The binder covered a surface made of a helical stretch and a neighbouring strand and loops on an Hsp70 family protein from Bacillota. Charged side chains surrounded an exposed methionine on the helical side, while the other side was largely nonpolar. The binder was a 126-residue nanobody, numbered here sequentially along its chain.

Target sequence: IIEIGDGVIEVLSTAGDNRLGGDDFDQKITAYMLADFKAKEGVDLSTDKMALQRLKEAAEKAKKELSSATTTHINLPFITATAEGPKHIDMNLTRAKF

Starting nanobody: QVQLVESGGGSVQAGGSLRLSCAASGNISSINWMGWFRQAPGKEREGVAALYTRDGSTYYADSVKGRFTVSLDNAKNTVYLQMNSLKPEDTALYYCAAAKDMGGPLALYPEAYEYWGQGTQVTVSA

The nanobody's CDR1 and CDR2 loops gathered around the target's Met50, and CDR3 reached from the target's Arg54 across to Phe78 and Pro86. All structures and binding outcomes below were predicted by a model, and none was measured experimentally.

## Variant 1: M102A

The binder's Met102, in CDR3, only grazed the target's Met50, Arg54 and Phe78. With alanine there, the design ranked far lower than the start. The model could not place it reliably, so the methionine may have mattered more than its light contacts suggested.

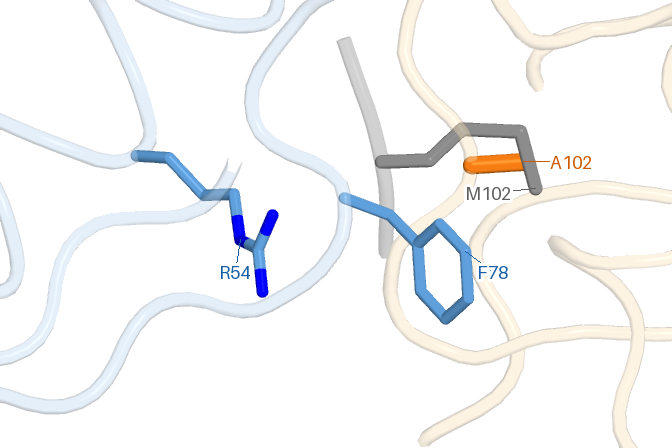
M102A laid onto the earlier pose near target Arg54 and Phe78, with the old side chain gray, the new one orange and target residues blue. Here and below, any dashes link polar atoms that lie close in one sampled model; the text counts only contacts that most of the models share.

## Variant 2: D101K

Asp101 in CDR3 lay against the target's Arg54, close to the like-charged Glu57. Swapping it for lysine sent the design far down the ranking. No dependable pose emerged, but repulsion from the target's arginine may have outweighed any attraction to the glutamate.

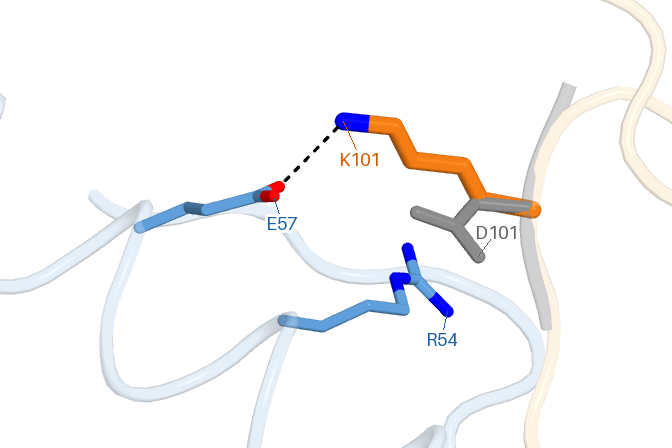
D101K beside target Arg54 and Glu57.

## Variant 3: P105A

Pro105 in CDR3 brushed the target's Asp48, Thr80 and Ala81. The alanine variant ranked far higher and became the best design so far. The backbone of Ala105 hydrogen-bonded to the target's Asp48, and the binder's Tyr109 gained contact with Ala81. Proline has no amide hydrogen to donate, so freeing this group near a carboxylate probably helped.

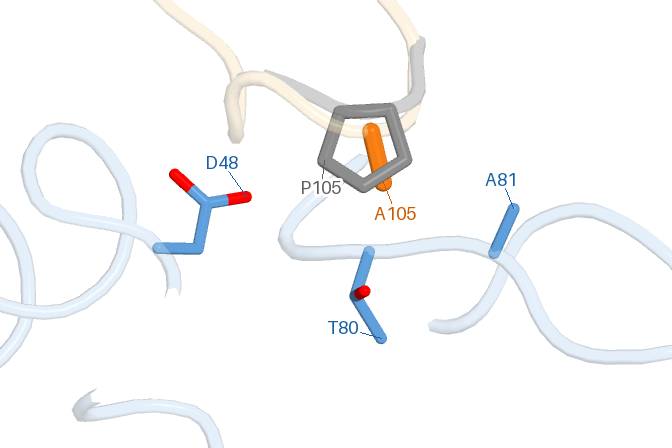
P105A with target Asp48, Thr80 and Ala81.

## Variant 4: D101Q

In the design carrying Ala105, the binder's Asp101 formed a salt bridge with the target's Arg54, still near Glu57. Glutamine in its place ranked lower. It hydrogen-bonded to both target residues, and the binder's Met102 settled against Phe78, but these gains apparently could not repay the lost charge pairing.

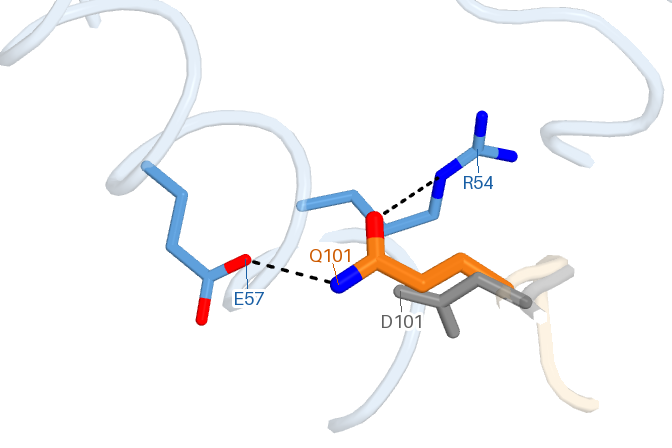
D101Q with target Arg54 and Glu57.

## Variant 5: D101W

The same aspartate, paired with the target's Arg54, was next swapped for tryptophan. This variant ranked far lower. The indole rested against the target's Arg54 and Glu57 without a salt bridge, suggesting that bulk was a poor substitute for negative charge.

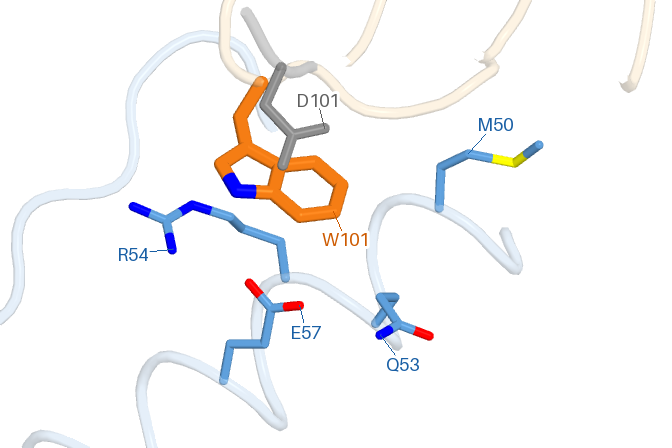
D101W among target Met50, Gln53, Arg54 and Glu57.

## Variant 6: D55S

Asp55 in CDR2 made a salt bridge with the target's Lys49. A serine here left the design ranked far lower. It merely skimmed the target's Met50, and losing the partner for the lysine was the likely cost.

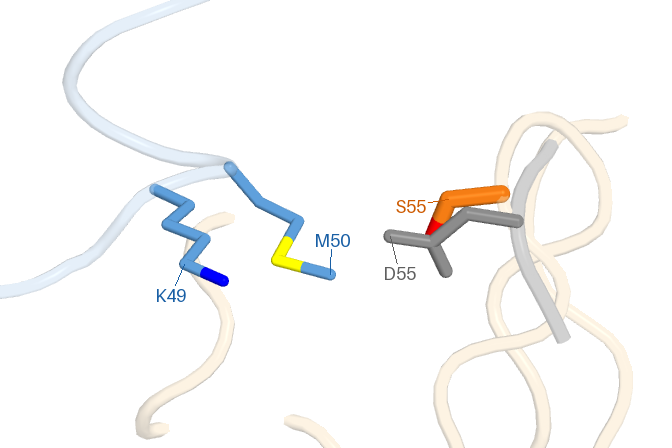
D55S near target Lys49 and Met50.

## Variant 7: Y52L

Tyr52 in CDR2 pressed against the target's Met50. The swap to leucine ranked far below the best design so far. Leucine still met the methionine, so contact alone did not explain the drop. A flat aromatic face may have suited the sulfur-bearing side chain better.

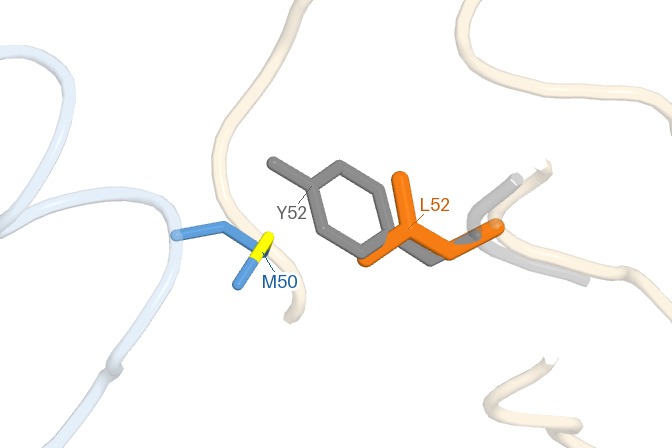
Y52L beside target Met50.

## Variant 8: Y59F

Tyr59, also in CDR2, by now touched the target's Met50 only lightly. Phenylalanine ranked higher, and the best design so far carried both Ala105 and Phe59 from here on. The new ring sat more fully against the methionine, perhaps because it no longer had a polar hydroxyl to accommodate.

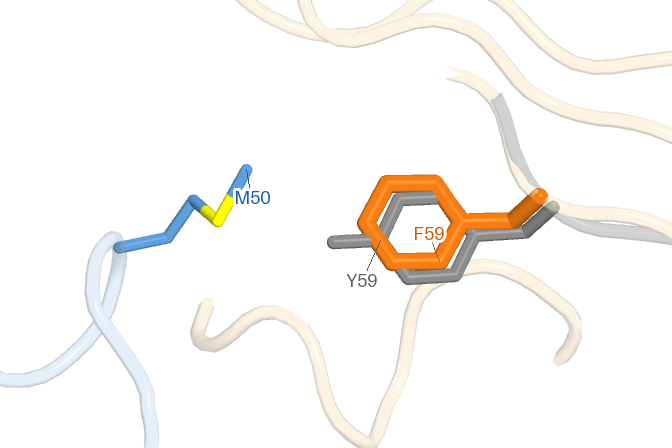
Y59F beside target Met50.

## Variant 9: L106H

Leu106 in CDR3 nestled among the target's Phe78, Thr80, Ala81 and Pro86. With histidine, the ranking fell a long way. The ring hydrogen-bonded to the Thr80 backbone but lost Ala81, while the binder's Tyr109 traded Ala81 for Phe78. This largely nonpolar patch seemed to prefer leucine's shape and hydrophobicity to an added polar bond.

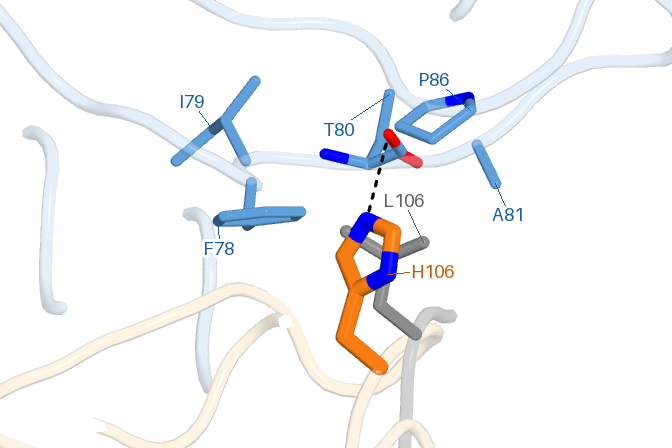
L106H with target Phe78, Ile79, Thr80, Ala81 and Pro86.

## Variant 10: G103F

Gly103 in CDR3 shared a backbone-to-backbone hydrogen bond with the target's Phe78. Introducing phenylalanine produced a design that ranked far lower. Its placement was uncertain, but such a close main-chain approach may have left no room for a ring, or required glycine's flexibility.

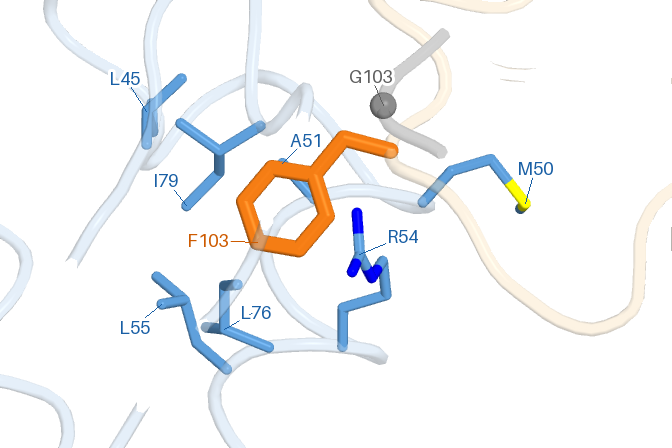
G103F with target Leu45, Met50, Ala51, Arg54, Leu55, Leu76 and Ile79.

## Variant 11: E111G

Glu111 in CDR3 had only glancing contact with the target's Phe78 and Pro86. The glycine variant ranked about level and was not carried forward. Gly111 still grazed Phe78, and the binder's Tyr109 lost its contact with Ala81. Neither that contact nor the glutamate side chain appeared essential.

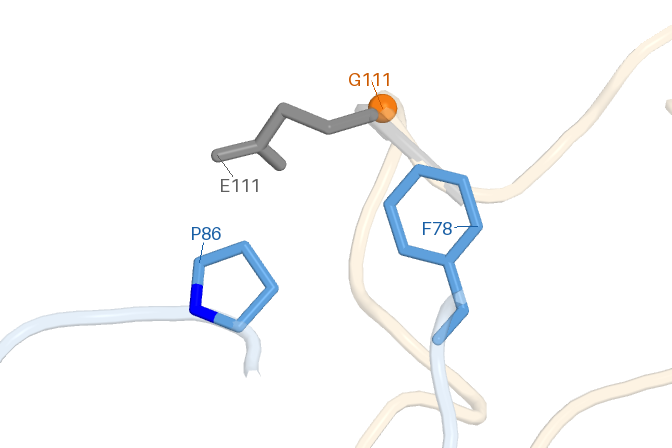
E111G near target Phe78 and Pro86.

## Variant 12: Y52E

The binder's Tyr52, whose ring lay against the target's Met50, was swapped for glutamate. The result ranked far lower. Glutamate also reached the methionine, but it offered no aromatic face and probably paid a price for bringing charge to a nonpolar contact.

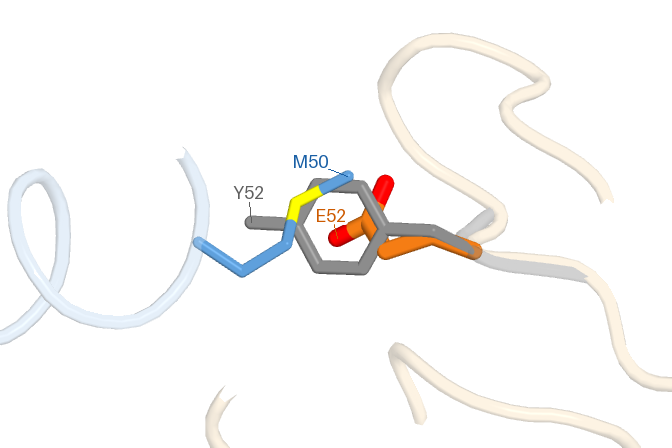
Y52E beside target Met50, with the old binder laid onto the new pose.

## Variant 13: M102E

Glutamate next replaced the binder's Met102, with its faint contacts to the target's Met50, Arg54 and Phe78. Far lower was where this design ranked, and the model found no trustworthy arrangement. Despite the nearby arginine, an acid seemed unable to stand in for the nonpolar chain.

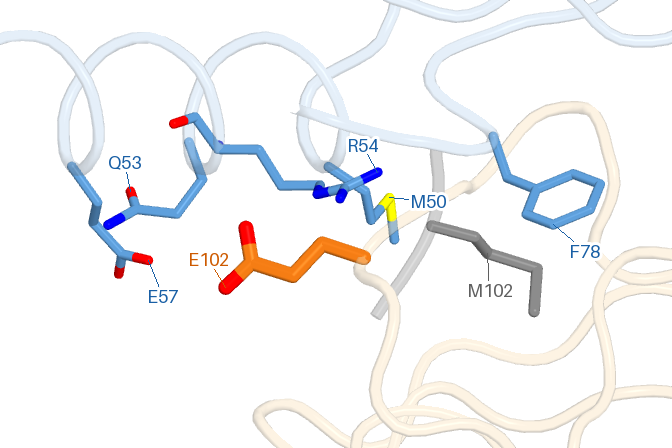
M102E laid onto the earlier pose, with target Met50, Gln53, Arg54, Glu57 and Phe78.

## Variant 14: Y52I

Isoleucine took the place of the binder's Tyr52 against the target's Met50. It ranked lower. Ile52 kept that contact, but the binder's Phe59 lost its own, and the salt bridge from the binder's Arg54 to the target's Glu57 disappeared. The missing ring was again a plausible cause, though the contacts did not explain why isoleucine cost less than leucine.

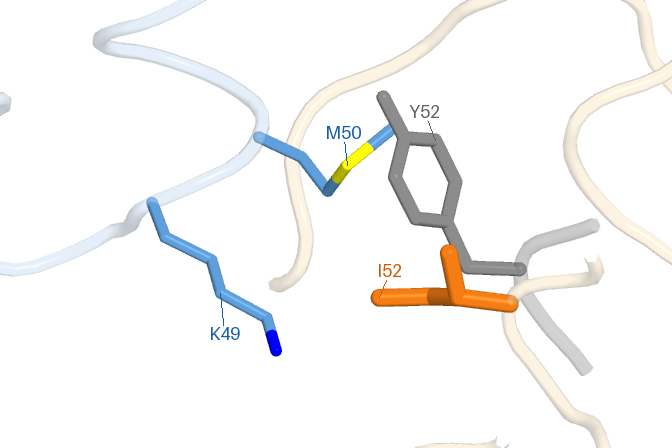
Y52I near target Lys49 and Met50.

## Variant 15: M102A

The alanine swap recurred, now alongside Ala105 and Phe59, with the binder's Met102 still just skimming the target's Met50, Arg54 and Phe78. The design ranked far lower and again lacked a reliable pose. The changes elsewhere had apparently not made the methionine dispensable.

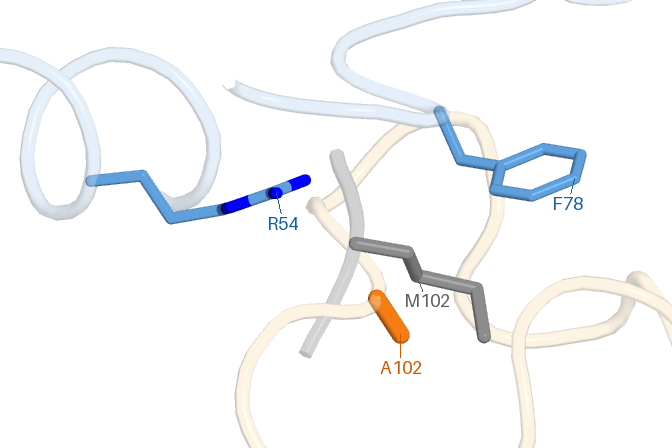
M102A near target Arg54 and Phe78.

## Variant 16: M102S

Serine, small and polar, replaced the same methionine at the edge of the target's Met50, Arg54 and Phe78. This too ranked far lower, with no convincing pose. The sparse contacts did not explain the sensitivity to alanine, glutamate and serine; the long nonpolar chain may have helped hold CDR3 in shape.

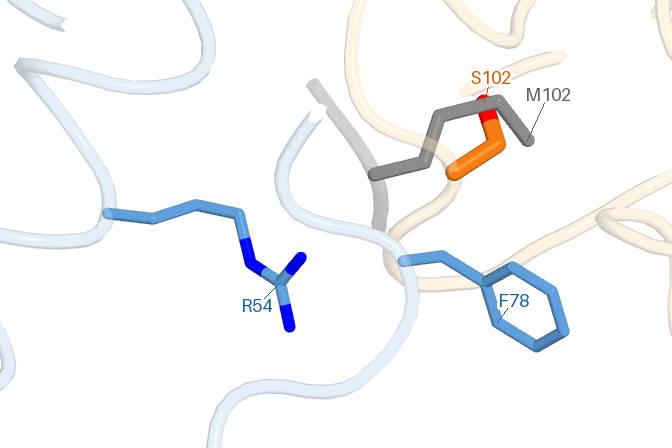
M102S laid onto the earlier pose, near target Arg54 and Phe78.

## The design and its target

The best design overall was variant 8, which combined P105A and Y59F. It ranked far higher than the start, and its predicted interface was moderately confident.

Final nanobody: QVQLVESGGGSVQAGGSLRLSCAASGNISSINWMGWFRQAPGKEREGVAALYTRDGSTFYADSVKGRFTVSLDNAKNTVYLQMNSLKPEDTALYYCAAAKDMGGALALYPEAYEYWGQGTQVTVSA

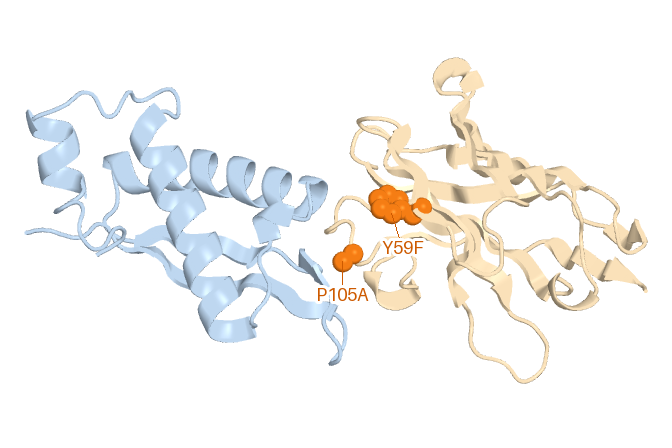
The whole final complex, with the target pale blue, the binder pale orange and side chains that differ from the start as orange spheres.

The predictions favored aromatic side chains around the target's Met50: tyrosine at binder position 52 and phenylalanine at 59, alongside the untested Trp33. They favored aspartate at 101, facing the target's Arg54, and at 55, although the latter's salt bridge to Lys49 was absent from the final model. The binder's Arg54, never varied, paired with the target's Glu57.

In CDR3, the predictions favored methionine at 102, glycine at 103 against the backbone of the target's Phe78, and alanine at 105, whose backbone joined that of Gly104 in bonding to the target's Asp48. Leucine suited position 106, covering the patch from Phe78 to Pro86 with the binder's Tyr109 and Ala112, while position 111 tolerated glycine. The modelled choices to avoid were proline at 105, bulk at 103, a polar ring at 106, small or acidic residues at 102, and removal of either aspartate or the ring at 52.